Engineer: The target is the peptidase propeptide and YPEB domain-containing protein from Rhodobacterales.

Target sequence: MTFNTLRVAALVTLLPVAVWASDYAKPGLTQETEAQIRTTLSAQGYDVRKIDDEDGLFEAYAMKDGKRHEIYLDADMNIVKIELDD

Starting minibinder sequence: SFEEMKKQLLALIDYLIENFPEVAEAAKEFKEILEKNGPKEARKPYIKVLAEMFKAIEKLKKEDPEKAAPLIAAHDLLFRMYRKLAKKANQ

A model of the two together, with the target as the first chain:
Amino acid sequence: MTFNTLRVAALVTLLPVAVWASDYAKPGLTQETEAQIRTTLSAQGYDVRKIDDEDGLFEAYAMKDGKRHEIYLDADMNIVKIELDD
Amino acid sequence: SFEEMKKQLLALIDYLIENFPEVAEAAKEFKEILEKNGPKEARKPYIKVLAEMFKAIEKLKKEDPEKAAPLIAAHDLLFRMYRKLAKKANQ
Repeated sequence: MTFNTLRVAALVTLLPVAVWASDYAKPGLTQETEAQIRTTLSAQGYDVRKIDDEDGLFEAYAMKDGKRHEIYLDADMNIVKIELDD
Repeated sequence: SFEEMKKQLLALIDYLIENFPEVAEAAKEFKEILEKNGPKEARKPYIKVLAEMFKAIEKLKKEDPEKAAPLIAAHDLLFRMYRKLAKKANQ
């Protein structure tokens, strides 16, 4: 039964080129988690450029209103801090 | 120094416990682990306090902005002070 595997793989392979250029240091950062973070933040108007993980936090680098933001999320994807990186 | 930074962080945690019931239980847990075990072991409780503070700030901004202001300041301070303390403990 290859239907579910092929459909899931096709969904993953539709990620944009910007995701291919995303972070490399991601113990515990899965493609699924990264996609969830991107979806959540995009719904709030953030253009996510990179996602890292560090010391139990996910760290998203994103643009909104022409300004750089650093958005810190816990393991359950709750936002714990937003910094204006400027 | 490490001990001065730790004292200042503990004072901030005590301020949270006394003034913000919304986060007091998580702040007590963080304080306990920080005192007994040190900043490395306190990382998970620290993150929990930050998350609960963020939620409380978002609610207070809508309901009582004057009360939100000190919590916003404490949140930024907690974020920065713990990170500095944890770096010093590793070195």

Analyst: All structures and effects on binding discussed here are computed, not measured.

Engineer: The first trial makes Phe54→Leu and Arg83→Ser in the binder. What happens?

Analyst: Phe54, on helix 3, rests against target Ile79, Val80 and Ile82, while Arg83, on helix 4, grazes target Tyr72. The pair is expected to reduce affinity sharply, so the starting design remains the incumbent, our best so far. No reliable binding pose emerges. Leucine may be too small to cover that hydrophobic patch, though either mutation could be responsible.

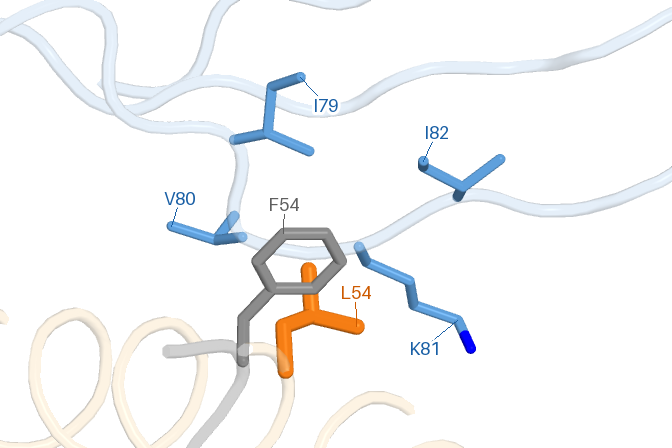
Phe54→Leu is shown near target Ile79, Val80, Lys81 and Ile82, with the old side chain gray, the new one orange and target residues blue. In every panel, a dashed line is a polar contact in that particular model; the discussion ignores those that don't recur across predictions.

Engineer: What about Phe79→Arg with Arg80→His, both on helix 4?

Analyst: Phe79 lies against target Tyr72, Lys81 and Glu83, and Arg80 forms a salt bridge with that glutamate. These mutations are expected to reduce affinity greatly, and both are dropped. The binder's placement becomes uncertain. Plausibly, a charge pair is lost while a positive side chain lands beside the target's lysine.

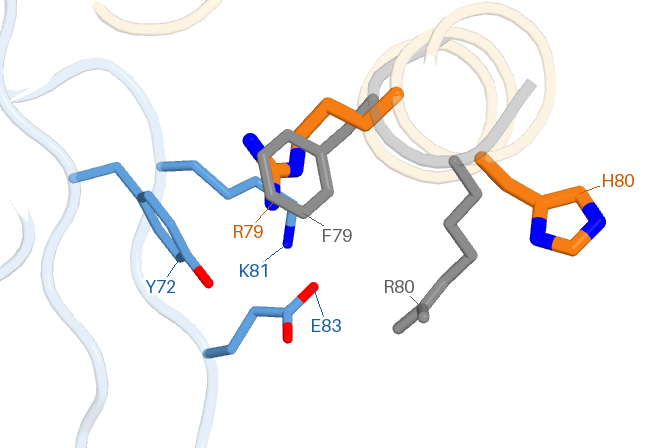
Phe79→Arg and Arg80→His are overlaid on the earlier pose beside target Tyr72, Lys81 and Glu83.

Engineer: And Asp76→Asn with Leu78→Ile, on the same helix?

Analyst: Asp76 makes a salt bridge with target Lys81 but sits near the like-charged target Glu83. Leu78 has no lasting target contact. This trial is expected to reduce affinity, so the incumbent stands. Asn76 hydrogen-bonds to the lysine, and Ile78 stays off the interface. The salt bridge is probably worth more than relief from the nearby repulsion.

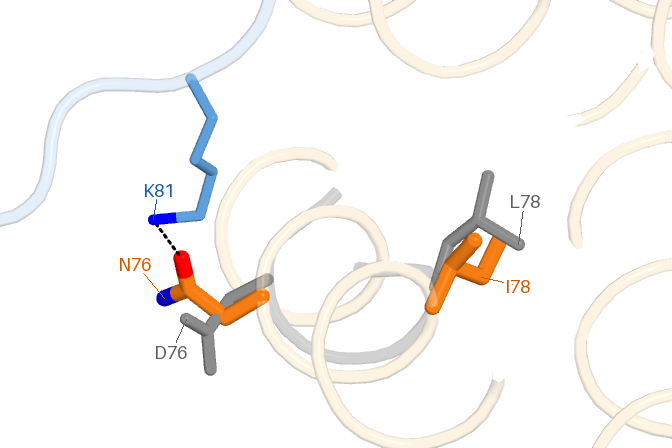
Asp76→Asn and Leu78→Ile appear with target Lys81.

Engineer: How do Ala51→Tyr and Lys84→Ala fare?

Analyst: Ala51, on helix 3, touches target Val80, while Lys84, on helix 4, makes no consistent contact. Together they are expected to enhance affinity, and this variant becomes the incumbent. The binder shifts, with Tyr51 against target Asn78 and binder Arg43 against target Tyr24. Ala84 stays unengaged. The larger ring may add useful packing, but its effect is not isolated.

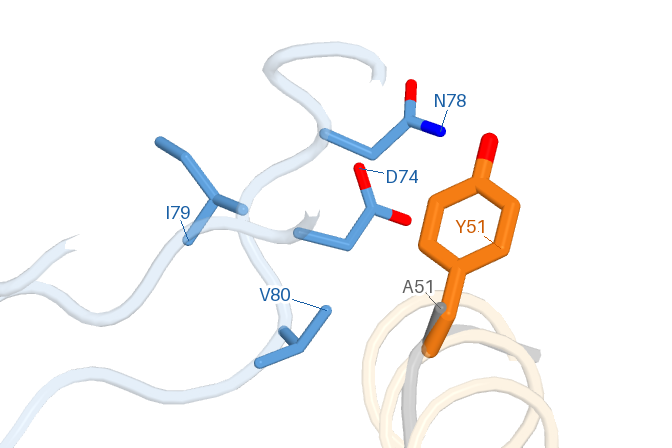
Ala51→Tyr is drawn with target Asp74, Asn78, Ile79 and Val80.

Engineer: What comes of Arg43→His with Asp76→Tyr?

Analyst: Arg43, on helix 3, meets target Tyr24, and Asp76 pairs with target Lys81. A large reduction in affinity is expected, so neither is kept. There is no dependable pose to inspect, but tyrosine cannot supply aspartate's negative charge, which may matter here.

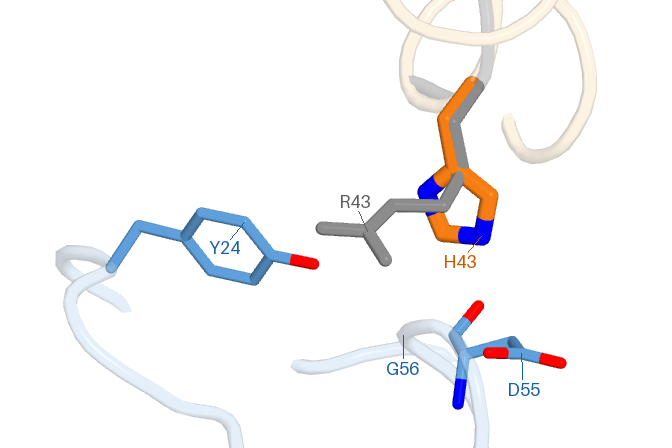
Arg43→His is superimposed on the earlier pose near target Tyr24, Asp55 and Gly56.

Engineer: And Arg43→Glu with His75→Phe?

Analyst: Arg43 again starts against target Tyr24. His75, on helix 4, hydrogen-bonds to the backbone of target Val80 and leans on target Lys81. The combination is expected to reduce affinity steeply and is discarded. Its geometry is unresolved. Phenylalanine cannot make that hydrogen bond, and glutamate may be unwelcome near target Asp55.

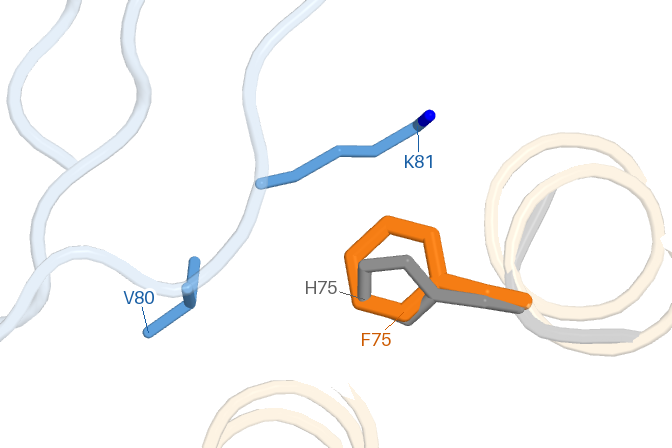
His75→Phe is laid onto the earlier pose beside target Val80 and Lys81.

Engineer: What do Leu50→Phe and Asp76→Trp do?

Analyst: Leu50, on helix 3, only brushes target Val80, while Asp76 bridges to target Lys81. They are expected to reduce affinity heavily, leaving the incumbent in place. No convincing complex is predicted. Loss of the salt bridge is again a suspect, perhaps worsened by crowding from the bulky rings.

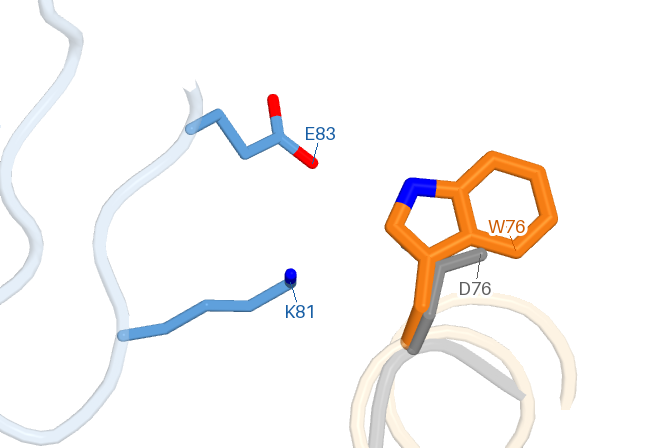
Asp76→Trp is overlaid on the earlier pose with target Lys81 and Glu83.

Engineer: How about Lys44→Pro with Tyr51→Ala, on helix 3?

Analyst: Lys44 grazes target Tyr24, and Tyr51 rests on target Asn78. Affinity is expected to stay about the same, and the incumbent is retained. Pro44 has no stable contact, while Ala51 skims target Asp74, Asn78, Ile79 and Val80. As the binder shifts, its Arg43 leaves target Tyr24 for a hydrogen bond to the backbone of target Glu54 and a salt bridge with target Asp55. Binder Arg83 also pairs with target Glu54. These gains may offset the lost packing, or the tyrosine may contribute little.

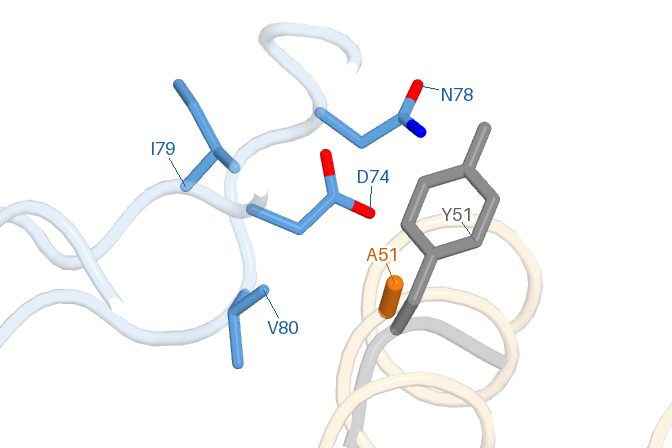
Tyr51→Ala appears with target Asp74, Asn78, Ile79 and Val80.

Engineer: What follows from Tyr51→Gln and Asp76→Met?

Analyst: Tyr51 contacts target Asn78, and Asp76 pairs with target Lys81. This trial is expected to reduce affinity markedly, so it is set aside. The binder cannot be placed with confidence. Since the tyrosine was dispensable in the previous trial, losing the negative charge is the likelier cause.

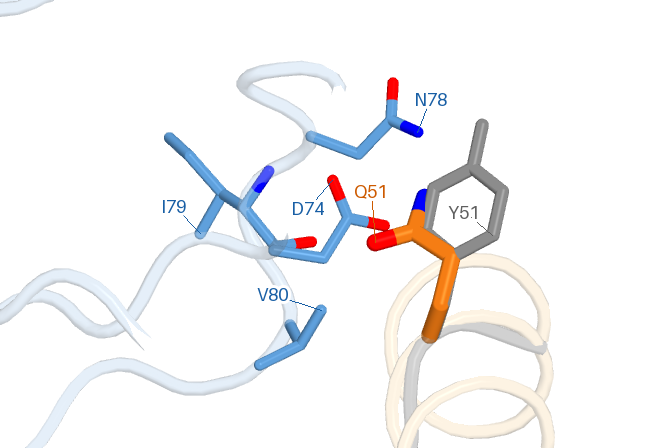
Tyr51→Gln is superimposed on the earlier pose near target Asp74, Asn78, Ile79 and Val80.

Engineer: And His75→Arg with Arg83→Lys?

Analyst: His75 bonds to the backbone of target Val80 and touches target Lys81, while Arg83 just reaches target Tyr72. Expected affinity is greatly reduced, and neither mutation survives. No trustworthy pose results. Arginine can donate hydrogen bonds, but it may be too long for this spot or repelled by the target's lysine.

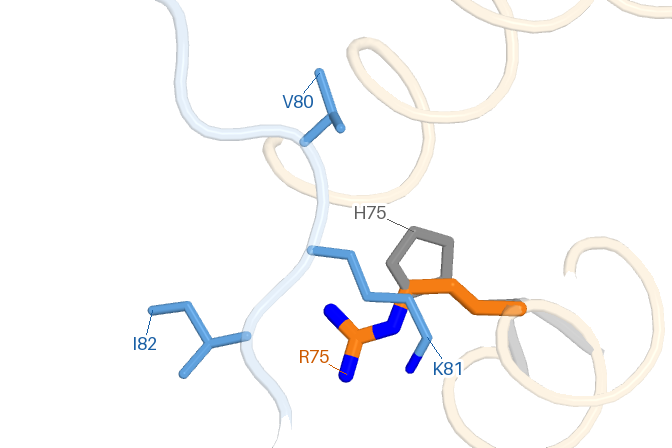
His75→Arg is laid onto the earlier pose with target Val80, Lys81 and Ile82.

Engineer: What about Arg43→Leu and Arg80→Tyr?

Analyst: Arg43 sits against target Tyr24, and in this incumbent Arg80 only brushes target Glu83. The pair is expected to leave affinity roughly unchanged and is not adopted. The pose moves, Leu43 finds no steady partner, and Tyr80 hydrogen-bonds to target Glu83. That bond may balance the lost contact, and neither arginine seems essential here.

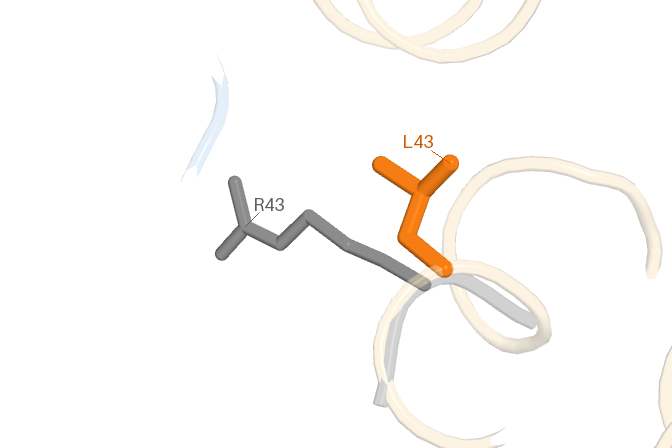
Arg43→Leu is shown with the old binder laid onto the new pose and no target residue close enough to draw.

Engineer: How do Ile33→Val and His75→Gln turn out?

Analyst: Ile33, on helix 2, has no regular target contact. His75 holds the backbone of target Val80 and lies against target Lys81. These mutations are expected to enhance affinity, and both enter the incumbent. Gln75 keeps histidine's contacts, and Val33 remains uninvolved. In a shifted pose, binder Arg43 trades target Tyr24 for target Gly56, and binder Arg83 gains a salt bridge with target Glu54. A flexible, neutral glutamine may preserve the backbone bond while letting the binder settle, though Val33 could also contribute.

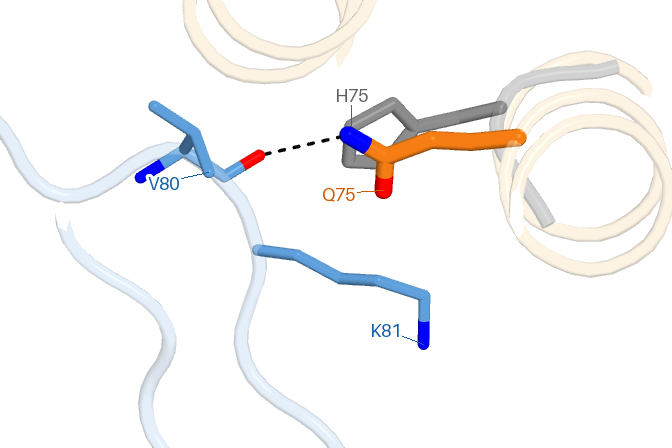
His75→Gln is drawn beside target Val80 and Lys81.

Engineer: What happens with Tyr51→Gln and Arg83→Ser?

Analyst: Tyr51 now touches target Asn78 and Val80, and Arg83 pairs with target Glu54. The change is expected to reduce affinity severely, so the incumbent holds. The bound arrangement is unclear. Serine cannot replace the salt bridge, and giving up the ring's packing at the same time may compound the loss.

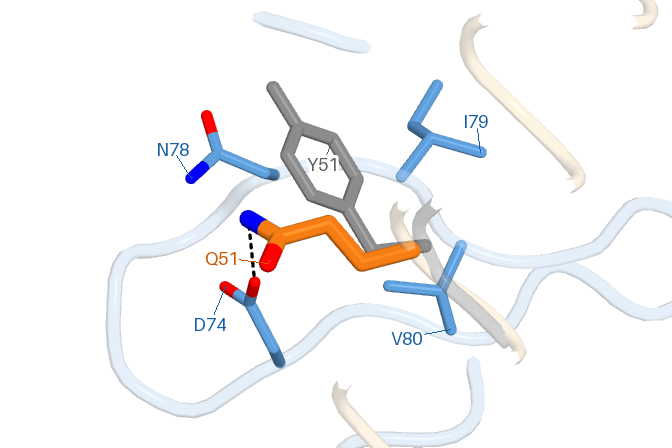
Tyr51→Gln appears near target Asp74, Asn78, Ile79 and Val80.

Engineer: And Tyr46→Trp with Asn90→Ala?

Analyst: Neither Tyr46, on helix 3, nor Asn90, on helix 4, contacts the target consistently. The pair is expected to enhance affinity and gives a new incumbent. Trp46 settles against target Asp55 and Leu57, while Ala90 stays out of contact. The larger ring probably reaches surface that tyrosine misses, although alanine might also help by stabilizing its helix.

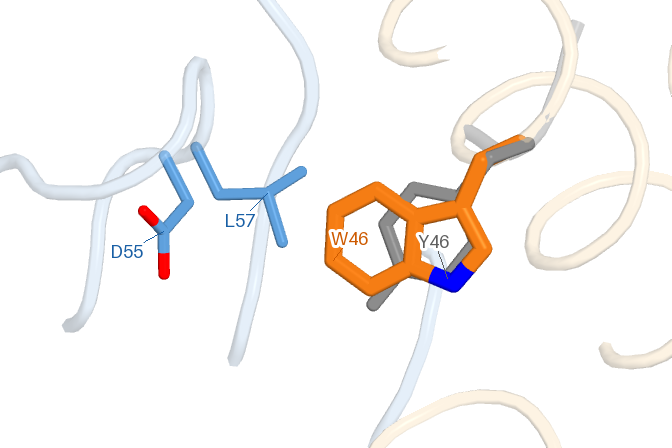
Tyr46→Trp is shown with target Asp55 and Leu57.

Engineer: What do Gln75→Pro and Arg83→Asn do?

Analyst: Gln75 bonds to the backbone of target Val80 and touches target Lys81. Arg83 now bridges to target Glu54 and Asp55. Replacing them is expected to reduce affinity drastically, so both residues stay. No credible pose is found. Proline lacks a hydrogen-bond donor and may distort helix 4, while asparagine offers the acidic pair no charge.

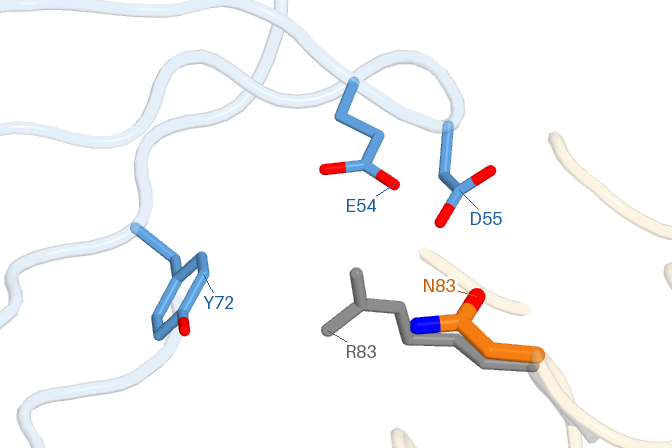
Arg83→Asn is overlaid on the earlier pose near target Glu54, Asp55 and Tyr72.

Engineer: How about Ile47→Asn with Phe54→Leu?

Analyst: On helix 3, Ile47 covers target Gly56 and Leu57, and Phe54 covers target Ile79, Val80 and Ile82. This trial is expected to reduce affinity strongly, and the incumbent is unchanged. The pose is again uncertain. A polar residue and a smaller one likely weaken hydrophobic packing at both patches.

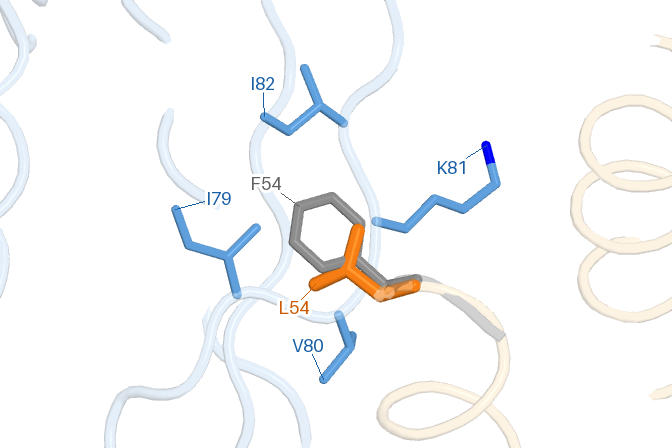
Phe54→Leu is superimposed on the earlier pose beside target Ile79, Val80, Lys81 and Ile82.

Engineer: Which design comes out best overall?

Analyst: The one carrying Ile33→Val, Tyr46→Trp, Ala51→Tyr, His75→Gln, Lys84→Ala and Asn90→Ala. Together these are expected to enhance affinity greatly over the start, and the interface is predicted with confidence.

Final sequence: SFEEMKKQLLALIDYLIENFPEVAEAAKEFKEVLEKNGPKEARKPWIKVLYEMFKAIEKLKKEDPEKAAPLIAAQDLLFRMYRALAKKAAQ

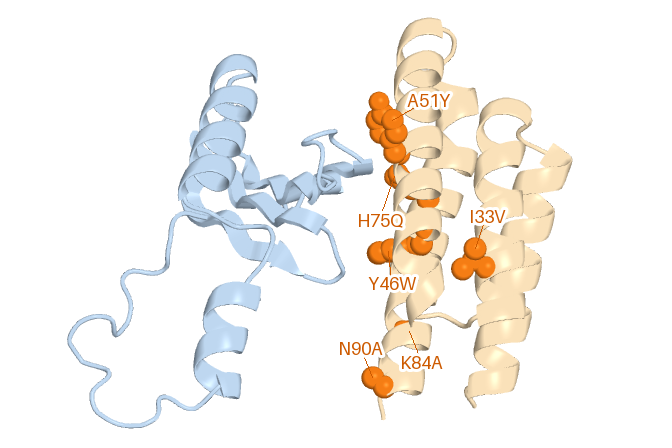
The whole final complex shows the target in pale blue and the binder in pale orange, with side chains that differ from the start as orange spheres.

Engineer: So what does this target want from a binder?

Analyst: The predictions favor hydrophobic and aromatic packing from helix 3. Binder Leu50, Tyr51 and Phe54 lie along the target stretch from Asn78 to Ile82, while binder Trp46 and Ile47 cover target Asp55 to Leu57.

On helix 4, they favor matched polar groups: a neutral hydrogen-bond donor such as Gln75 for the backbone of target Val80, a negative Asp76 for target Lys81, and a positive Arg83 for target Glu54 and Asp55. Binder Phe79 adds a ring against target Tyr72 and Lys81. Binder positions 43, 51 and 80 appear more tolerant, at least when other contacts compensate.

Mutations always come in pairs here, so individual roles remain inferences. With that caution, the predictions argue against removing the charge at binder position 76 or 83, placing phenylalanine, arginine or proline at 75, and making the hydrophobic side chains at 47, 54 or 79 smaller or polar.